# A nanobody against protein-glutamate methylesterase

The target was a protein-glutamate methylesterase from the Terrabacteria group, possibly a single domain of the full protein. Its binding site combined strand residues with a helix and neighbouring loops.

Target sequence: MSGCDIIVVGASAGGVEALEQLIRHLPTNLPAAIFVVLHIPAHSTSVLPSILNRCIQRKHKNKSLLKAVHPQDGAEIQHNHIYVAPPDYHLLVKNGYIHLARGPRENSHRSAVDPLFRTAARVYGQRVVGVVLSGILNDGTASLAVIKQL

Starting nanobody sequence: QVQLVESGGGLVQAGGSLRLSCAASGATDNINRMTWFRQAPGKEREFVAAVLTFLPATTYLPSVKGRFTISRDNAKNTVYLQMSSLKPEDTAVYYCGGGYGITSNRPEEYDYWGQGTQVTVSS

Folding the sequences together gives this model.
């Protein structure tokens, strides 16, 4: 069913700029789906897909197949998609589709990188590349503490 | 056309070091992962190390982790394998592979190959 490789991206402080740098360096046709959880304010999260899509358009114009979205619960996982966790939902990976879960109210923190990473690793195993963003390098590339292929 | 050209192999004593290079040229747009494999006489090609072309994400065969380091020169489209603390069991022909997928360590999933470079570690 799944021929899709999975990239899981998490960060807390400074993650939007590092994510933009990561996105600028992606190939225009990537045989993977990207899942993003950033621990940033809900307003920033809600506009993040628009920010990323403008970044892709500026760098690649119409050559890139990449598209950033907030997925709906049950959406099919597709190549060249950047799935950003919506505010107030945990972003979880299932076999071939996305699950959005509302946890109990716990001070607005939802989703952590841990649930995303854990569900992706459990379902996709060695087809997962984990990425933790920590800043940008001097040459403008994202500074990564890559968790690596499982 | 894609070409991968390895260099840097040779004869070295146990405990020594070598640095392999793989220069990629041609239409490399569909190469998302650069990988070193090795093949000892009578054995199948074995994954050694890989790096993505768009992220510094690396993967290593457990038996070489800590001794080998894969890296990429962004400007030269060249991948290196720095090999240290070499052992006789590291003796093999080392091949550079390029692939579209980003996670596979299986040689049959790679589309582009170099000719190989011999590494011989004497005891």
């Amino acid at each position: 069913m799944s021929g899709c490789d999975i990239i899981v991206v998490g960060a807390s402080a400074g993650g939007v700029e590092a994510l933009e740098q990561l996105i600028r360096h992606l190939p225009t046709n990537l045989p993977a789906a990207i899942f993003v959880v950033l621990h940033i304010p809900a307003h920033s999260t809600s506009v993040l897909p628009s920010i990323l899509n403008r970044c892709i358009q500026r760098k690649h114009k119409n050559k890139s197949l990449l598209k950033a979205v907030h997925p709906q619960d049950g959406a099919e996982i597709q190549h060249n998609h950047i799935y950003v966790a919506p505010p107030d939902y945990h972003l979880l990976v299932k076999n071939g589709y996305i699950h959005l879960a509302r946890g109990p109210r716990e001070n607005s923190h939802r989703s952590a990188v841990d649930p995303l990473f854990r569900t992706a690793a459990r379902v996709y195993g060695q087809r997962v590349v984990g990425v933790v963003l920590s800043g940008i390098l001097n040459d403008g590339t994202a500074s990564l503490a890559v968790i690596k292929q499982l | 056309q894609v070409q991968l050209v390895e260099s840097g192999g040779g004869l070295v004593q146990a405990g020594g070091s070598l640095r392999l290079s793989c220069a990629a040229s041609g239409a490399t747009d569909n190469i998302n992962r650069m990988t070193w494999f090795r093949q000892a006489p009578g054995k199948e090609r074995e994954f050694v190390a890989a790096v993505l072309t768009f992220l510094p994400a690396t993967t290593y065969l457990p038996s070489v982790k800590g001794r080998f380091t894969i890296s990429r020169d962004n400007a030269k489209n060249t991948v290196y394998l720095q090999m240290s603390s070499l052992k006789p069991e590291d003796t093999a022909v080392y091949y550079c592979g390029g692939g579209y997928g980003i996670t596979s360590n299986r040689p049959e999933e790679y589309d582009y190959w170099g000719q190989g470079t011999q590494v011989t570690v004497s005891s």

Residues are numbered sequentially along each chain, not by an antibody scheme. All structures and effects described here were computed, not measured. Each mutant was compared with the parent, the best design up to that point.

## CDR3 at the target's Asp5 and Pro31

The first replacement was Thr103Leu, in the binder's CDR3. The threonine had hydrogen-bonded to the target's Asp5 and, through the backbone, to Gln149, while packing against both and Arg127. Predicted affinity fell sharply, and the parent was kept. The mutant could not be placed reliably on the target. Leucine has no hydroxyl to offer a carboxylate, and its bulk probably suited this polar spot badly.

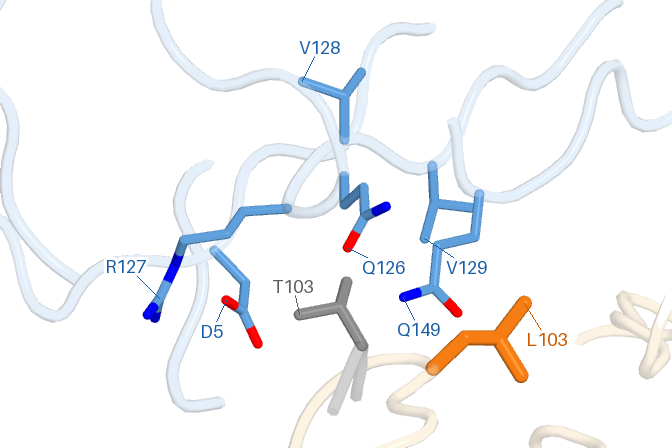
Thr103Leu beside the target's Asp5, Arg127 and Gln149, with the old side chain gray, the new one orange and target residues blue. These views use one predicted model apiece and draw its polar contacts as dashes; the text follows the consensus of the predictions, so the two can differ.

Tyr100Arg, also in CDR3, replaced a ring that hydrogen-bonded to the target's Asn29 and lay against Pro31. It was predicted to improve binding, and this mutant became the parent. The arginine only grazed Pro31, so its own contacts did not explain the gain. In the new parent, binder Phe54 also reached the target's Ile7, while Thr103 no longer met Gln149.

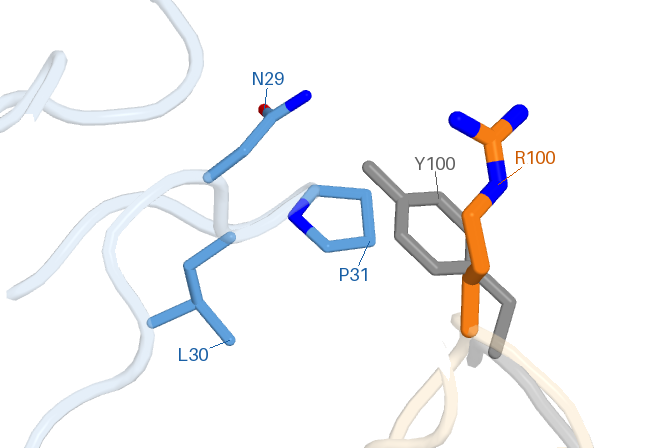
Tyr100Arg near the target's Asn29, Leu30 and Pro31.

Thr103Ser trimmed a methyl group from the residue that still hydrogen-bonded to the target's Asp5 and packed against Asp5 and Arg127. In terms of predicted binding, it was a step backward from the parent. Serine preserved the hydrogen bond and the Arg127 contact but lost the packing on Asp5. Threonine's methyl therefore seemed to contribute, perhaps also by holding the hydroxyl in position.

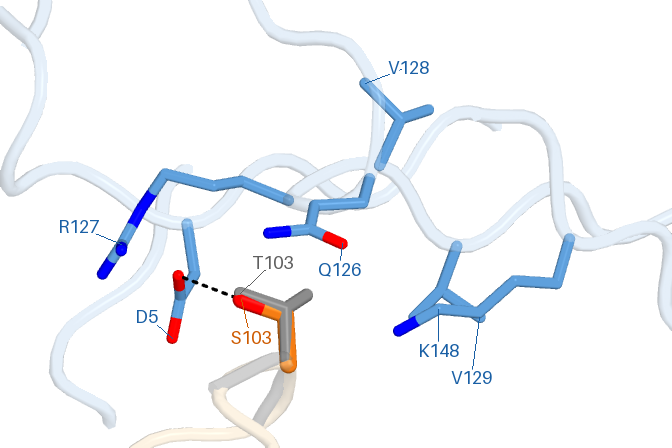
Thr103Ser with the target's Asp5, Arg127 and Val129.

## The patch around the target's Pro27 and the adjoining strand

Phe54Asp altered a CDR2 residue whose ring rested on the target's Ile7, Leu26, Pro27 and Leu30. Modelled recognition of the target was far poorer, and no dependable arrangement of the complex emerged. A carboxylate among these nonpolar side chains would give up water without gaining a partner, and it could not cover the surface that the ring had.

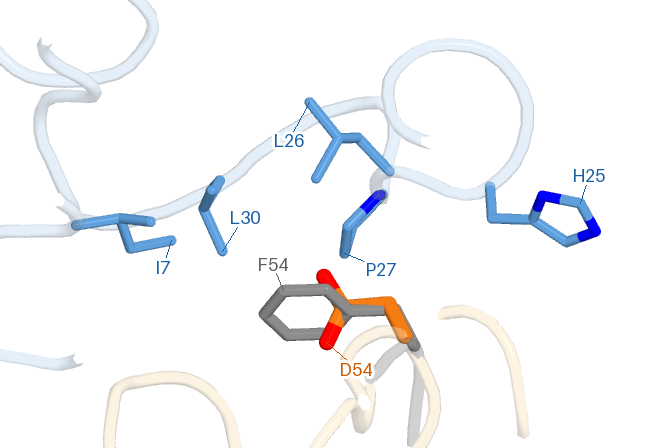
Phe54Asp among the target's Ile7, Leu26, Pro27 and Leu30.

Asn32Val changed a CDR1 residue that lightly brushed the target's Pro27, Asn29, Leu30 and Pro31. The replacement reduced predicted affinity, so asparagine stayed. Valine did pack against both prolines, but added contact alone was evidently not enough. Its branched, wholly nonpolar side chain may have suited the CDR1 loop poorly.

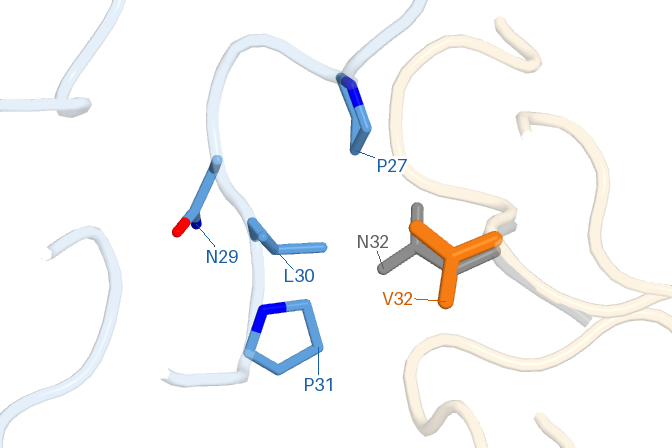
Asn32Val facing the target's Pro27, Asn29, Leu30 and Pro31.

Ile102Arg replaced a CDR3 residue that made a backbone hydrogen bond to the target's Asp5 and packed on Asp5, Ile7 and Val129. The mutant was predicted to perform much worse than the parent. The arginine formed a salt bridge with Asp5 and touched Ser2, but it came close to the target's like-charged Arg127, and the nanobody shifted. New contacts arose with the target's Cys4, Thr28 and Pro31, while binder Thr103 lost Asp5 and binder Leu55 lost the target's Leu22. One salt bridge apparently could not repay the loss of nonpolar packing and the original alignment.

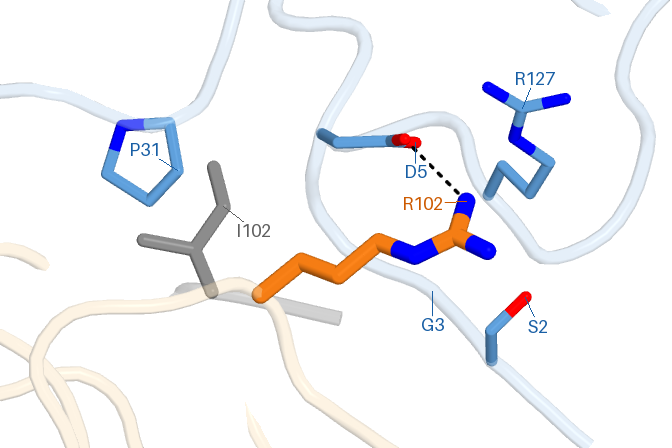
Ile102Arg near the target's Ser2, Asp5 and Arg127.

Asn32His returned to the CDR1 asparagine that skimmed the target's Pro27 and Asn29 through Pro31. Predicted affinity went up, and this mutant became the parent, carrying Arg100 with it. Histidine packed on Pro27 and Leu30. Unlike valine, it offered a flat ring that retained polar atoms, which may have suited the rim of a hydrophobic patch.

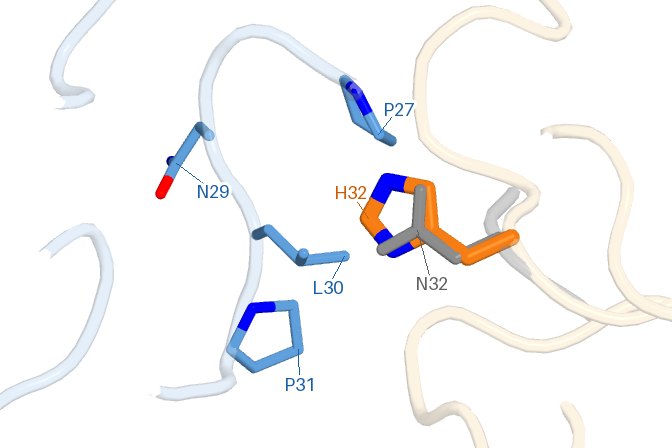
Asn32His alongside the target's Pro27, Asn29, Leu30 and Pro31.

Phe54Leu put an aliphatic side chain in place of the binder's ring on the target's Ile7, Leu26, Pro27 and Leu30. It was expected to impair binding severely, and the model found no convincing placement for the nanobody. Hydrophobicity alone thus seemed insufficient, since the smaller, branched leucine presumably could not reproduce the broad face of phenylalanine.

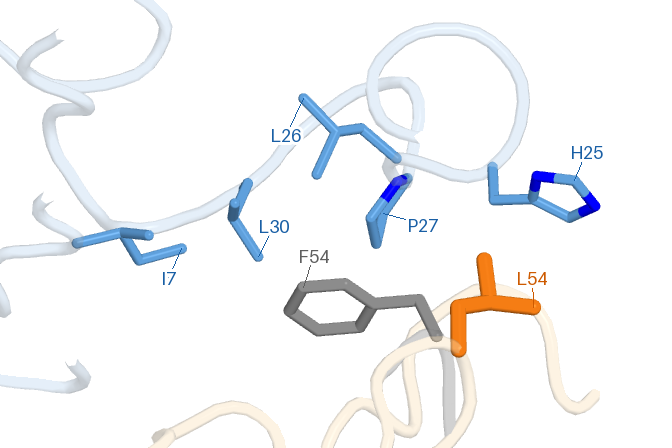
Phe54Leu with the target's Ile7, Leu26, Pro27 and Leu30.

Ile102Lys changed the binder isoleucine that packed on the target's Asp5 and Ile7 and held Asp5 through its backbone. For predicted binding, this was a long step backward from the parent. The bound position became uncertain. As with arginine, a long cationic chain was probably a poor substitute for compact nonpolar packing, even with an aspartate nearby.

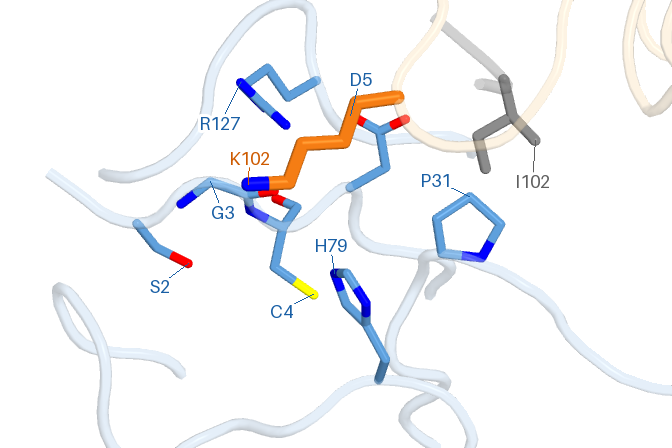
Ile102Lys near the target's Asp5, Pro31 and Arg127.

## CDR2 and CDR3 across the nonpolar surface and its edges

Leu52Ala shortened a CDR2 residue that made only glancing contact with the target's Val129. Computed recognition of the target was much poorer, and the complex had no well-defined geometry. So small a contact hardly explained so large a loss. The leucine may instead have supported the loop that presented binder Phe54 and Leu55.

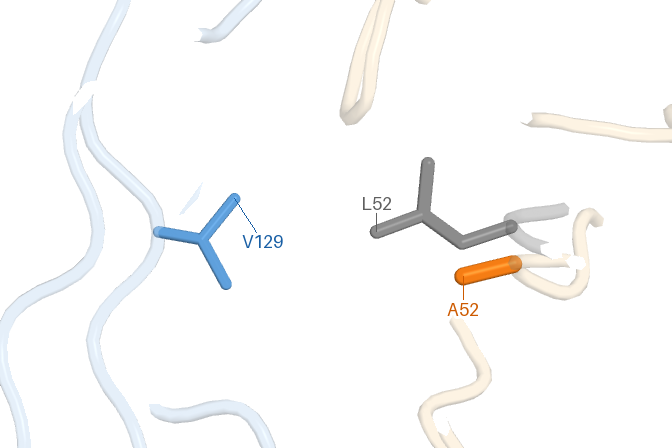
Leu52Ala opposite the target's Val129.

Phe54Tyr added a hydroxyl to the binder's ring on the target's Ile7, Leu26, Pro27 and Leu30. The replacement greatly reduced predicted affinity. Tyrosine kept the last three contacts but lost Ile7, while binder His32 gained a contact with the target's Pro31. The hydroxyl probably found neither room nor a polar partner in the patch.

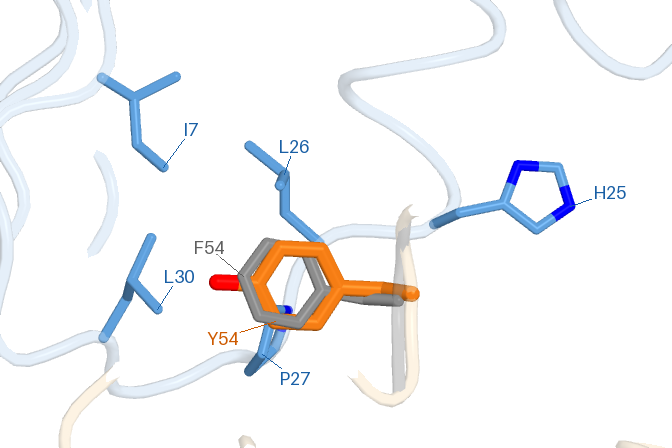
Phe54Tyr against the target's Ile7, Leu26, Pro27 and Leu30.

Pro56Lys replaced a CDR2 proline that just reached the target's Leu144 and Val146. The mutant was predicted to perform on par with the parent, which was retained. Lysine made no lasting contact with the target. This position probably lay at the margin, where a charged chain could remain in water at little cost.

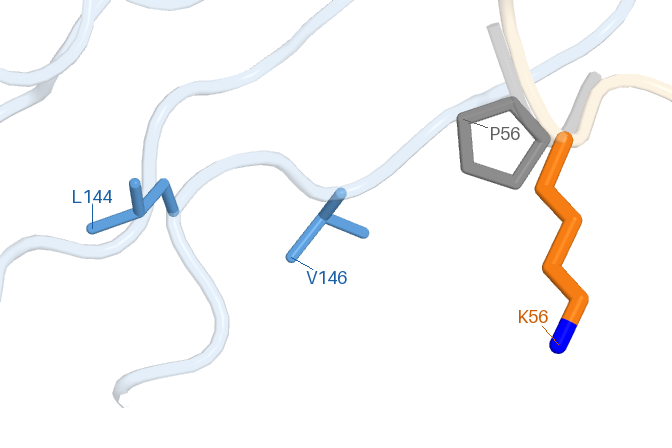
Pro56Lys near the target's Leu144 and Val146.

Thr103Ile replaced the binder threonine that hydrogen-bonded to the target's Asp5 and packed on Asp5 and Arg127. Predicted affinity dropped steeply, and no trustworthy bound structure resulted. Isoleucine kept threonine's branching but lacked its hydroxyl. Together with leucine's similar result and serine's milder loss, this suggested that a small hydrogen-bond donor mattered most here.

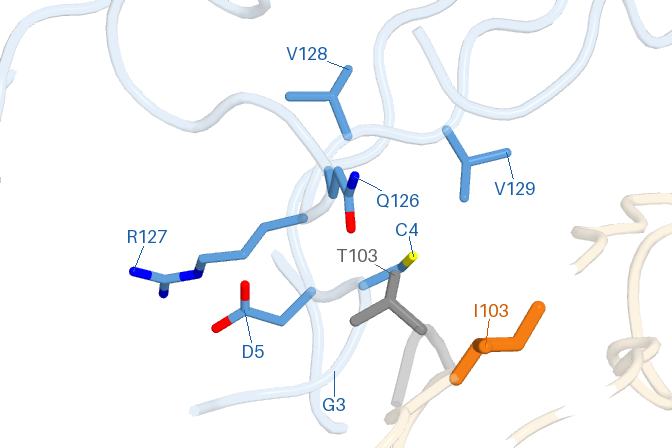
Thr103Ile beside the target's Asp5, Arg127 and Val129.

Phe54Trp enlarged the binder's ring at the target's Ile7, Leu26, Pro27 and Leu30. It was predicted to weaken binding greatly, and the nanobody could not be positioned with any certainty. The indole was presumably too large or the wrong shape, so aromatic character was no more sufficient than hydrophobicity had been.

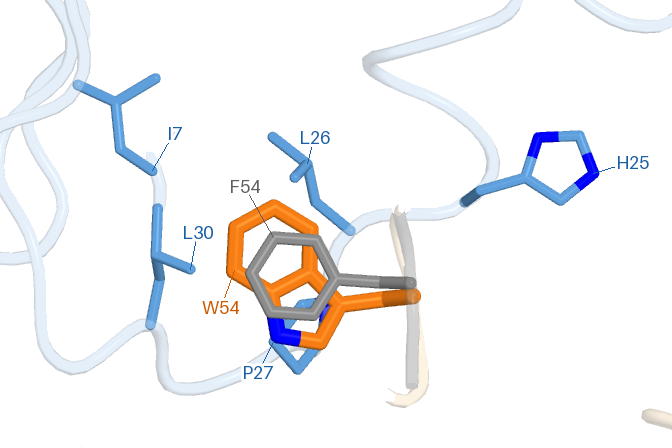
Phe54Trp among the target's Ile7, Leu26, Pro27 and Leu30.

Leu52Ser put a small polar residue where the binder's leucine grazed the target's Val129. In predicted binding, it fell behind the parent. Serine had no steady target contact, and binder Leu55 lost its packing on the target's Leu22. That indirect loss supported the idea that Leu52 braced CDR2, although the contacts did not show why serine cost less than alanine.

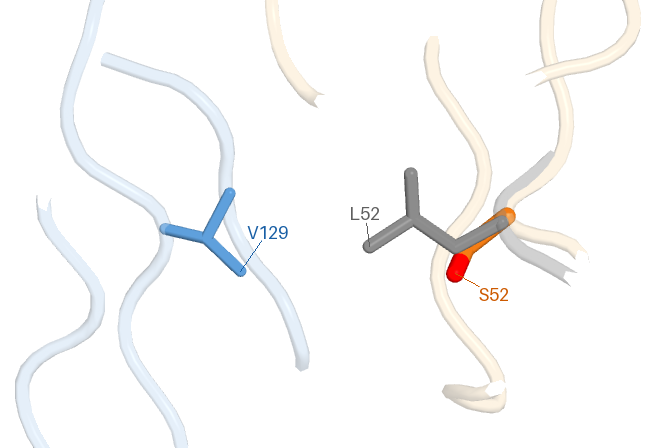
Leu52Ser opposite the target's Val129.

Phe54Ser removed the binder's ring from the target's Ile7, Leu26, Pro27 and Leu30. Predicted recognition of the target was far poorer, and the model settled on no credible complex. A small polar side chain would have left most of this greasy surface uncovered.

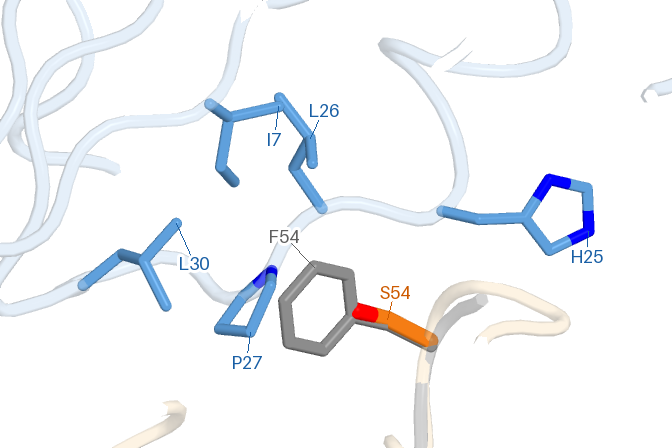
Phe54Ser with the target's Ile7, Leu26, Pro27 and Leu30.

## The whole interface

The best design was Asn32His/Tyr100Arg. It was predicted to bind far better than the starting nanobody, and its interface was modelled with confidence.

Final nanobody sequence: QVQLVESGGGLVQAGGSLRLSCAASGATDNIHRMTWFRQAPGKEREFVAAVLTFLPATTYLPSVKGRFTISRDNAKNTVYLQMSSLKPEDTAVYYCGGGRGITSNRPEEYDYWGQGTQVTVSS

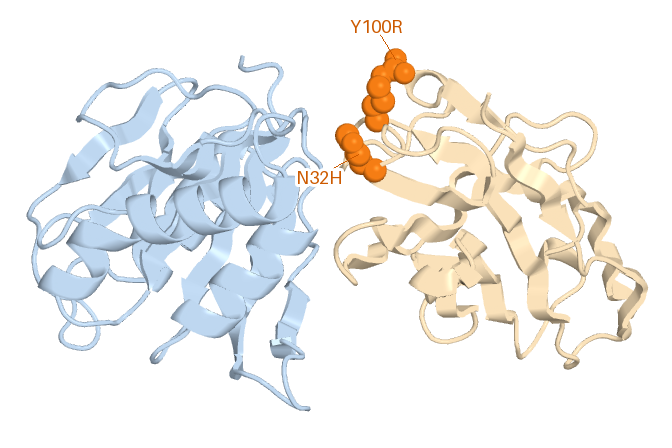
The final complex, with the target pale blue, the binder pale orange, and the Asn32His and Tyr100Arg side chains as orange spheres.

The predictions favored a closely fitted nonpolar centre beside a polar anchor. The target's Ile7, Leu26, Pro27 and Leu30 wanted phenylalanine at binder position 54, where smaller, larger, hydroxylated and charged alternatives all fared far worse. Nearby, binder Leu55 covered the target's Leu22, apparently supported by Leu52, which was best left large and nonpolar. At the target's Asp5, the models favored a compact hydrophobic residue at binder position 102 and a small hydroxyl-bearing one at 103, threonine above serine.

At the rim, histidine was preferred at binder position 32, arginine beat tyrosine at 100 for reasons that remained unclear, and 56 tolerated lysine. The changes to avoid, on these predictions, were reshaping Phe54, shrinking Leu52, placing valine at 32, putting a positive charge at 102, and trading the hydroxyl at 103 for nonpolar bulk.